The target is a winged helix-turn-helix domain-containing protein from Paenibacillaceae: MLDIDNYCLRNDGKSFTVTPVECRLLELFMQNPDRVLTKREIYKHVWNHENFDDNNLSVFISKLRSILEPTEGSLHYLHTIRGIGYRFSGDGQ

The starting design is a 94-residue minibinder: SVAEDKAELAALKKEKAALKKKYKKASGKKENRELLAEMRKFNRKLVYFNAIIKMKVKANGDDPEYVALAKEAAKELLEFAKLFRKLKKRVRNQ

Here is the predicted structure of the unmutated complex.
Amino acid sequence: MLDIDNYCLRNDGKSFTVTPVECRLLELFMQNPDRVLTKREIYKHVWNHENFDDNNLSVFISKLRSILEPTEGSLHYLHTIRGIGYRFSGDGQ
Amino acid sequence: SVAEDKAELAALKKEKAALKKKYKKASGKKENRELLAEMRKFNRKLVYFNAIIKMKVKANGDDPEYVALAKEAAKELLEFAKLFRKLKKRVRNQ
């Protein structure tokens, strides 16, 4: 049985190479459904070798939102919690 | 590979069909709440699969096989979301 929670690592094919930022961001949110993650928590997890950059984070959040949410329909997985961070809604509400 | 990803989608489609059958058979508060937990886990798998496939479309220069797979996966996600909503409504009304 495939463990879908590790799908990004398996498809990367490398144990310690840089994983695409969107993939690491996706994995972080999928492991923390319905929890508000602060911008610093997210940045530290995803960019462990770089300084904090709020603008850079917002760019990748936007990219992830477009990946997660169908063009049509009412599913809204990634919510901005203004001034704090982001929350992944496990059921798209 | 695209072959591995197609096989995974086929497995997800079978799991969706099984959950749909359970939805039709389920009665009572306990059975519906247990099914809701099953559907939450499956929903996470399906959302994750969809996201990964969309990333692979971009990574592979819009390869027609990956584009077709992404369309199929999105259809499955949207169909399941309707079923999942129905079960949530059923549980809320009990």
């Amino acid at each position: 049985m495939l463990d879908i929670d590790n799908y990004c690592l398996r498809n990367d094919g490398k144990s310690f190479t840089v994983t695409p930022v969107e993939c690491r961001l996706l994995e972080l949110f999928m492991q923390n459904p319905d929890r508000v993650l602060t911008k610093r928590e997210i940045y530290k997890h995803v960019w462990n070798h770089e300084n904090f950059d709020d603008n850079n984070l917002s760019v990748f959040i936007s990219k992830l939102r477009s990946i997660l949410e169908p063009t049509e329909g009412s599913l809204h997985y990634l919510h901005t919690i203004r001034g704090i961070g982001y929350r992944f809604s496990g059921d798209g509400q | 590979s695209v072959a591995e990803d197609k096989a995974e989608l086929a497995a997800l489609k079978k799991e969706k069909a099984a959950l749909k059958k359970k939805y039709k058979k389920a009665s009572g508060k306990k059975e519906n709440r247990e099914l809701l937990a099953e559907m939450r886990k499956f929903n996470r798998k399906l959302v994750y699969f969809n996201a990964i496939i969309k990333m692979k479309v971009k990574a592979n220069g819009d390869d027609p096989e990956y584009v077709a797979l992404a369309k199929e996966a999105a259809k499955e996600l949207l169909e399941f979301a309707k079923l999942f909503r129905k079960l949530k409504k059923r549980v809320r009304n009990q």

The binder's second helix lies across a largely hydrophobic patch formed by the target's Tyr7, Cys8, Leu26, Met30 and Ile67. Its third helix reaches target loops around Leu75 and Asp91. Every structure and outcome here is a computer prediction, unchecked by experiment. Each trial modifies the running best, initially the starting design, and is compared with it.

What does R40L do in the binder's second helix? Predicted binding is weaker, and the starting design stays. Arg40 has no steady partner, whereas leucine rests against the target's Gly90 and Asp91. Binder Lys88 gains a hydrogen bond to the backbone of target Asp91, while binder Lys54 loses one to the backbone of target Ser66. This exchange does not clearly explain the loss.

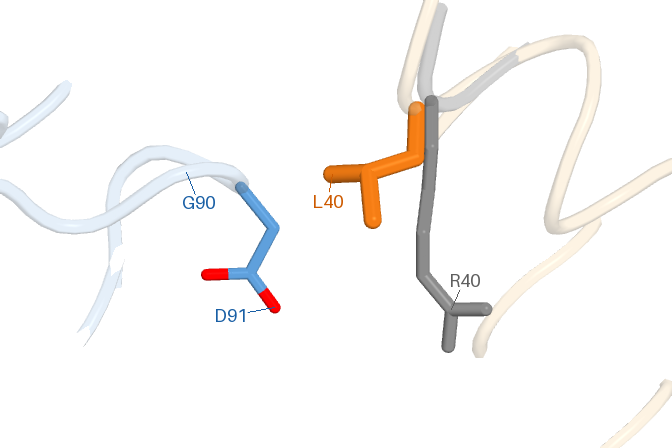
R40L beside target Gly90 and Asp91, with the old side chain gray, the new one orange and the target's residues blue. These views use one predicted model apiece and draw its polar contacts as dashes; only those that persist from model to model count as bonds in the text.

How does A51L, farther along that helix, fare? It brings a large predicted loss and is discarded. The binder's Ala51 sits against target Leu26, and with leucine there the binder has no reliable placement. Leucine suits a hydrophobic patch chemically, so the likely problem is size: the helix may lie too close to accommodate much more than a methyl group.

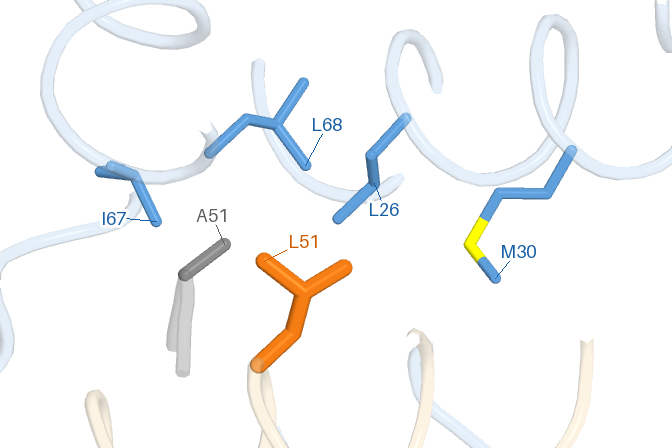
A51L with target Leu26, Met30, Ile67 and Leu68.

What follows from F84M in the third helix? Predicted binding is essentially unchanged, so phenylalanine stays. Both side chains lie against the target's Asp91, suggesting that this contact does not require an aromatic ring.

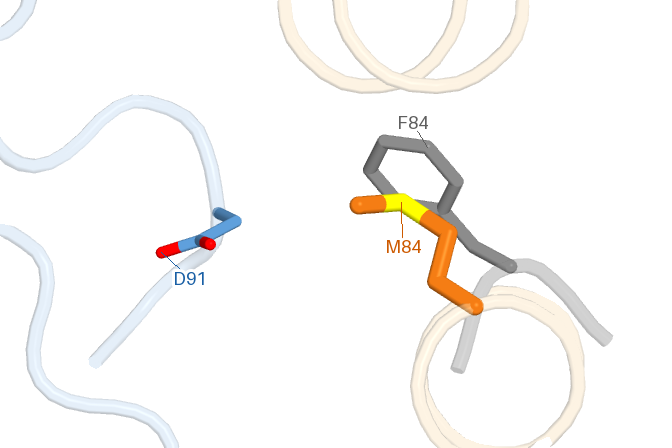
F84M next to target Asp91.

What is the effect of D5V+A51K? Predicted binding is much weaker, and neither substitution is kept. Asp5, in the binder's first helix, hydrogen-bonds to target Tyr7, which a valine side chain cannot do. Lysine puts a long, charged side chain where Ala51 meets target Leu26. No dependable complex emerges, which fits crowding at position 51, although either substitution could contribute.

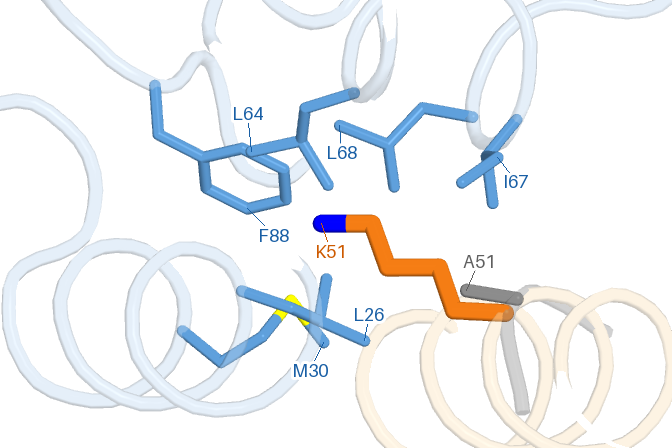
A51K laid onto the earlier design's pose, among target residues including Leu26, Met30 and Ile67.

What happens with I52V in the second helix? The result is a predicted gain, and this variant becomes the running best. Valine keeps isoleucine's contacts with target Tyr7 and Cys8 while being one carbon smaller. Binder Glu8 and Phe49 now also touch Tyr7, and binder Arg44 hydrogen-bonds to the backbone of target Met30, though Lys54 loses its bond to target Ser66. The smaller side chain may let its neighbors settle closer.

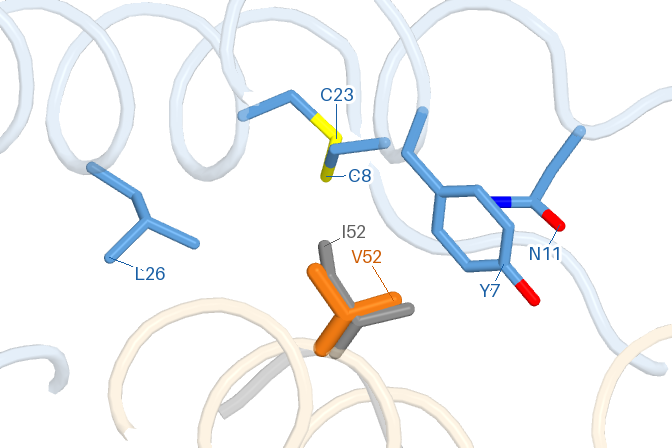
I52V with target Tyr7, Cys8, Asn11, Cys23 and Leu26.

How does the design respond to E4R+R44W? The predicted loss is large, and the pair is dropped. Binder Glu4 only grazes target Tyr7, and arginine finds no steady partner. Arg44 contacts target Met30 and Pro33, whereas tryptophan lies against Ile4, Tyr7 and Met30. The binder shifts, bringing its Leu77 against target Leu75 and Tyr77 but breaking the hydrogen bonds from its Asp5 to target Tyr7 and its Glu8 to target Leu2. The bulky ring may displace the first helix, though its effect is not isolated.

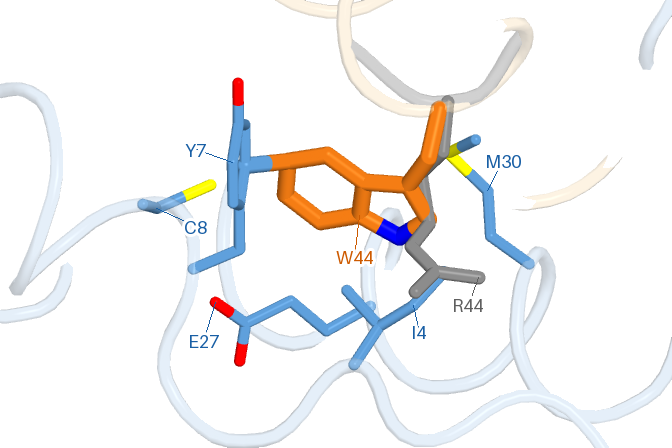
R44W near target Ile4, Tyr7 and Met30, with the old binder laid onto the new pose.

What about K88R in the third helix? Predicted binding holds about level, and lysine is retained. Binder Lys88 forms a salt bridge with target Asp91. Arginine carries the same charge but only brushes Asp91 and Gln93, and binder Val47 loses contact with target Met30. The salt bridge therefore appears to contribute little.

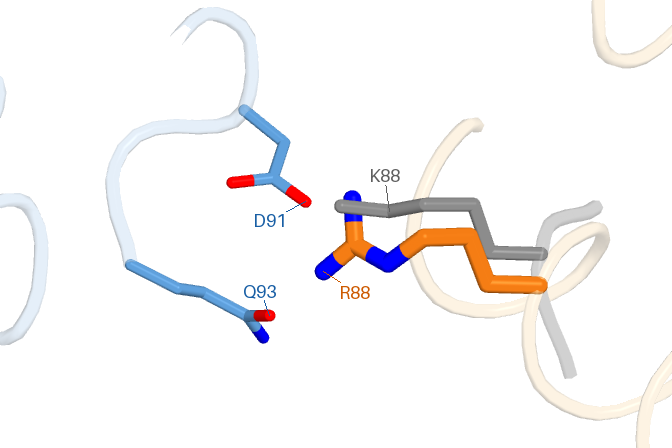
K88R beside target Asp91 and Gln93.

Where does L77K+K88E lead? It leads to far weaker predicted binding and is set aside. Binder Leu77 has only a glancing contact with target Tyr77, and Lys88 pairs with target Asp91. The variant cannot be placed with confidence. Glutamate may repel Asp91, a harsher change than merely losing a salt bridge, but the new charge at position 77 could also be responsible.

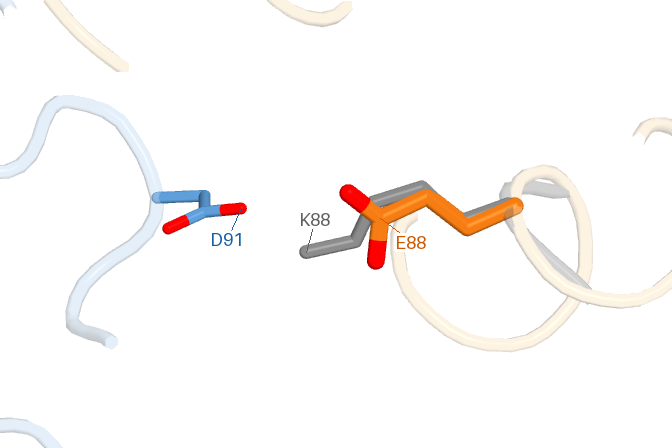
K88E near target Asp91, with the variant laid onto the earlier design's pose.

What comes of E8S+A51L? A large predicted loss leaves the running best as it is. Binder Glu8 touches target Leu2 and Tyr7 and hydrogen-bonds to the Leu2 backbone, a reach that serine probably cannot match. Leucine again replaces the alanine facing target Leu26, and again no reliable pose results. Because A51L does this alone, the trial says little about serine.

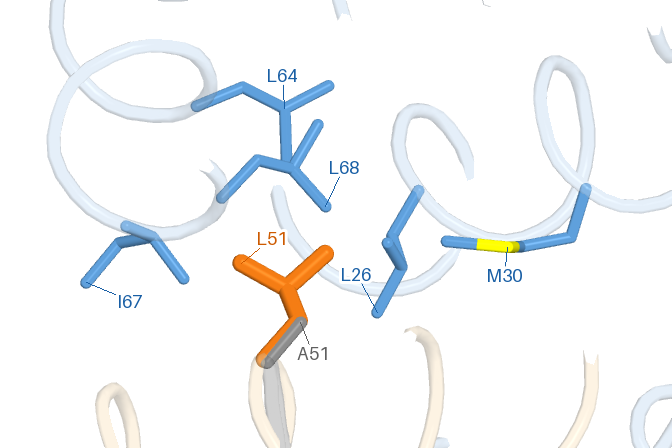
A51L laid onto the earlier design's pose, with target Leu26, Met30, Leu64, Ile67 and Leu68.

How does D5S+Y48S compare? Predicted binding is much weaker, so both original residues remain. Binder Tyr48 nestles among target Leu2, Ile4, Tyr7, Cys8, Leu26 and Met30, and hydrogen-bonds to Glu27 and the backbones of Ile4 and Cys8. Serine keeps a hydroxyl but lacks the ring that fills this space. The bond from Asp5 to target Tyr7 is also at risk, and the variant has no convincing placement.

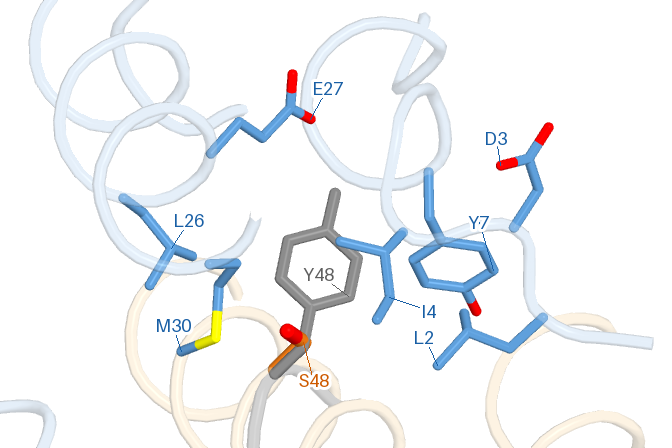
Y48S laid onto the earlier design's pose, among target residues including Ile4, Tyr7, Leu26, Glu27 and Met30.

What does R40L+Y66L do? Predicted binding is stronger, making this the new running best. Neither original side chain has a steady target contact. Leu40 now rests on target Gly90 and Asp91, while Leu66, in the third helix, meets target Phe16, a natural hydrophobic partner. Binder Val2 joins it there, and Asn60 hydrogen-bonds to the backbone of target Thr17. The Lys88 salt bridge disappears, as does a contact between binder Met55 and target Val18. R40L alone gives a predicted loss in the starting design, which points toward the Phe16 contacts, but Y66L is untested alone and Val52 is now present too.

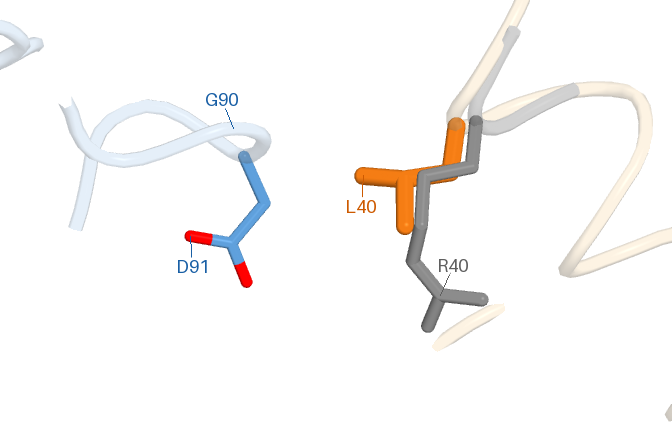
R40L alongside target Gly90 and Asp91.

What is the result of Y48S by itself? The predicted loss is large, and tyrosine stays. Even with Asp5 intact, the binder finds no dependable pose. This isolates the importance of Tyr48, probably because its ring covers target Ile4, Tyr7, Leu26 and Met30 while its hydroxyl supplies hydrogen bonding.

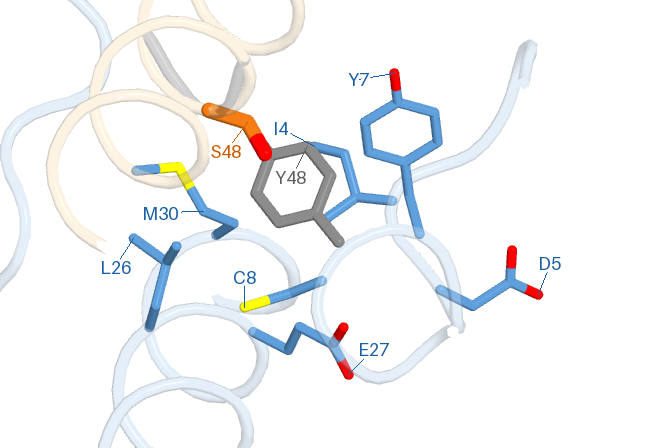
Y48S near target Ile4, Tyr7, Cys8, Leu26, Glu27 and Met30, with the variant laid onto the earlier design's pose.

How does D5I+Y48I turn out? Predicted binding is far weaker, and the pair is rejected. The side chains of binder Asp5 and Tyr48 hydrogen-bond to target Tyr7 and Glu27 respectively, which isoleucine cannot do, and the complex becomes uncertain. Hydrophobicity alone may not replace tyrosine's reach and flat shape, although the substitution at position 5 clouds that inference.

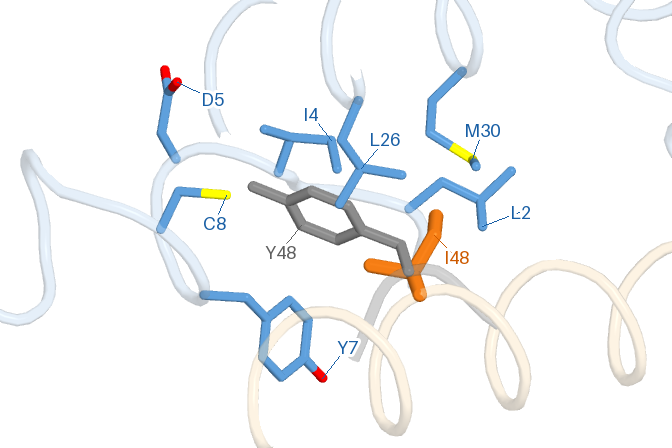
Y48I laid onto the earlier design's pose, among target residues including Ile4, Tyr7, Leu26 and Met30.

What is the effect of F49L+A81E? The pair brings a predicted gain and is carried into the running best. Leu49, in the second helix, preserves phenylalanine's contact with target Tyr7. In the third helix, Ala81 has no steady partner by this stage, whereas the longer glutamate lies against target Leu75 and hydrogen-bonds to target Tyr77. The backbone of binder Asp5 also bonds to target Tyr7, and Lys88 to the backbone of target Asp91. Glutamate's reach is a plausible explanation, but the two substitutions cannot be separated.

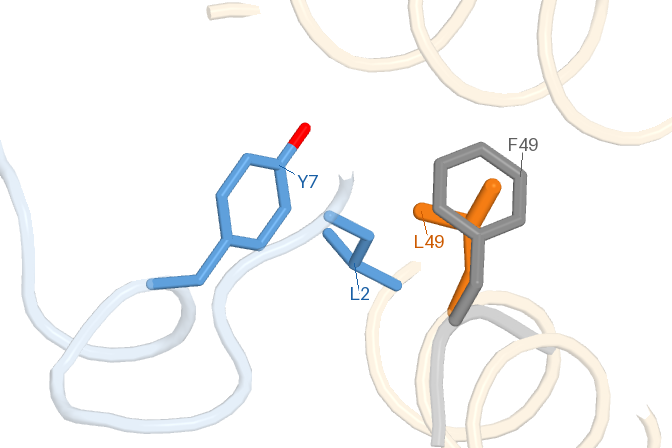
F49L beside target Leu2 and Tyr7.

What happens with K45R+M55I in the second helix? There is no appreciable change in predicted binding, and the running best stands. Lysine and arginine at position 45 both just skim target Leu2. Met55 touches target Glu22, Leu26 and Ile67, while isoleucine touches Val18, Glu22 and Cys23. Binder Ala59 also picks up target Val18, and Lys88 picks up Gln93. One set of contacts seems to compensate for another.

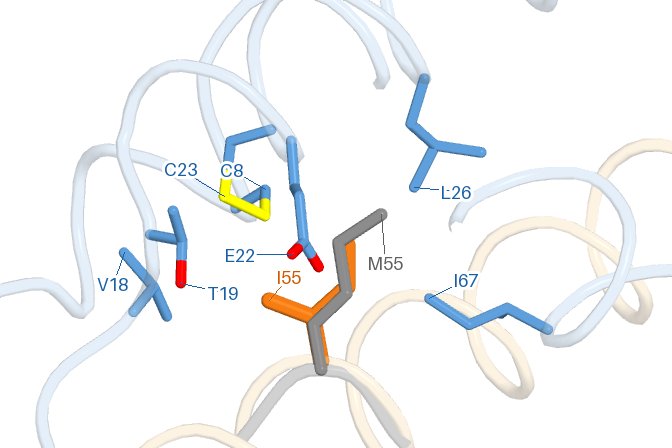
M55I among target residues including Val18, Glu22, Cys23, Leu26 and Ile67.

How does E8D+R44E fare? Much weaker predicted binding keeps it from being adopted. The shorter aspartate still touches target Leu2 but loses glutamate's backbone hydrogen bond and its contact with Tyr7. Glu44 lies against target Gly90, leaving Arg44's partners Met30 and Pro33. Binder Tyr48 loses its bond to target Glu27, Val47 its contact with Met30, and Asp5 its backbone bond to Tyr7. New contacts with target Asn11 and Asp91 apparently cannot offset this loosening, which either substitution could cause.

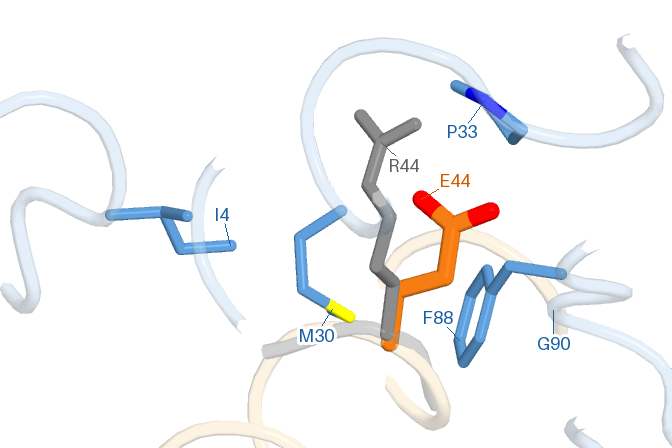
R44E with target Ile4, Met30, Pro33, Phe88 and Gly90.

The overall best design carries R40L+F49L+I52V+Y66L+A81E and has a confidently modelled interface, with much stronger predicted binding than the start: SVAEDKAELAALKKEKAALKKKYKKASGKKENRELLAEMLKFNRKLVYLNAVIKMKVKANGDDPELVALAKEAAKELLEFEKLFRKLKKRVRNQ

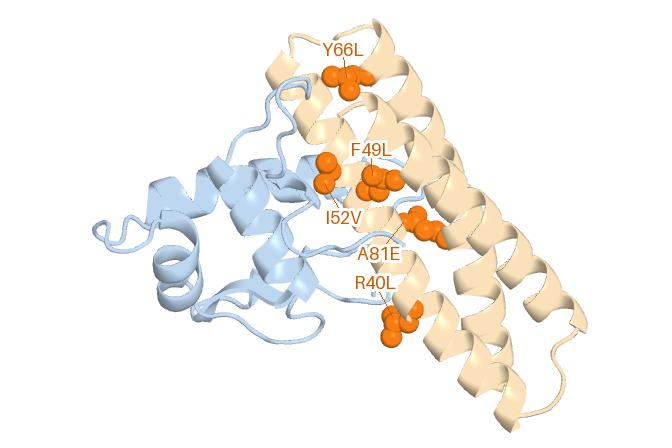
The whole final complex, with the target pale blue, the binder pale orange and the side chains that differ from the start as orange spheres.

The predictions favor a binder whose second helix fits closely over the target's hydrophobic patch. That means tyrosine at binder position 48, combining a broad ring with hydrogen bonding, a small alanine at 51 against target Leu26, and valine over isoleucine at 52 against target Tyr7 and Cys8. Binder positions 49, 55 and 84 appear to accept more than one hydrophobic side chain.

Around this core, the favored design keeps Asp5 and Glu8 bonded to target Tyr7 and Leu2, and Arg44 against target Met30 and Pro33. It adds Leu66 on target Phe16, Leu40 by target Gly90 and Glu81 bonded to target Tyr77, although all this peripheral support comes from paired substitutions. The clearest things to avoid are enlarging Ala51 and stripping Tyr48 of its ring. Less certainly, the predictions disfavor shortening Glu8, putting tryptophan or glutamate at 44, and placing a negative charge at 88 beside the target's Asp91.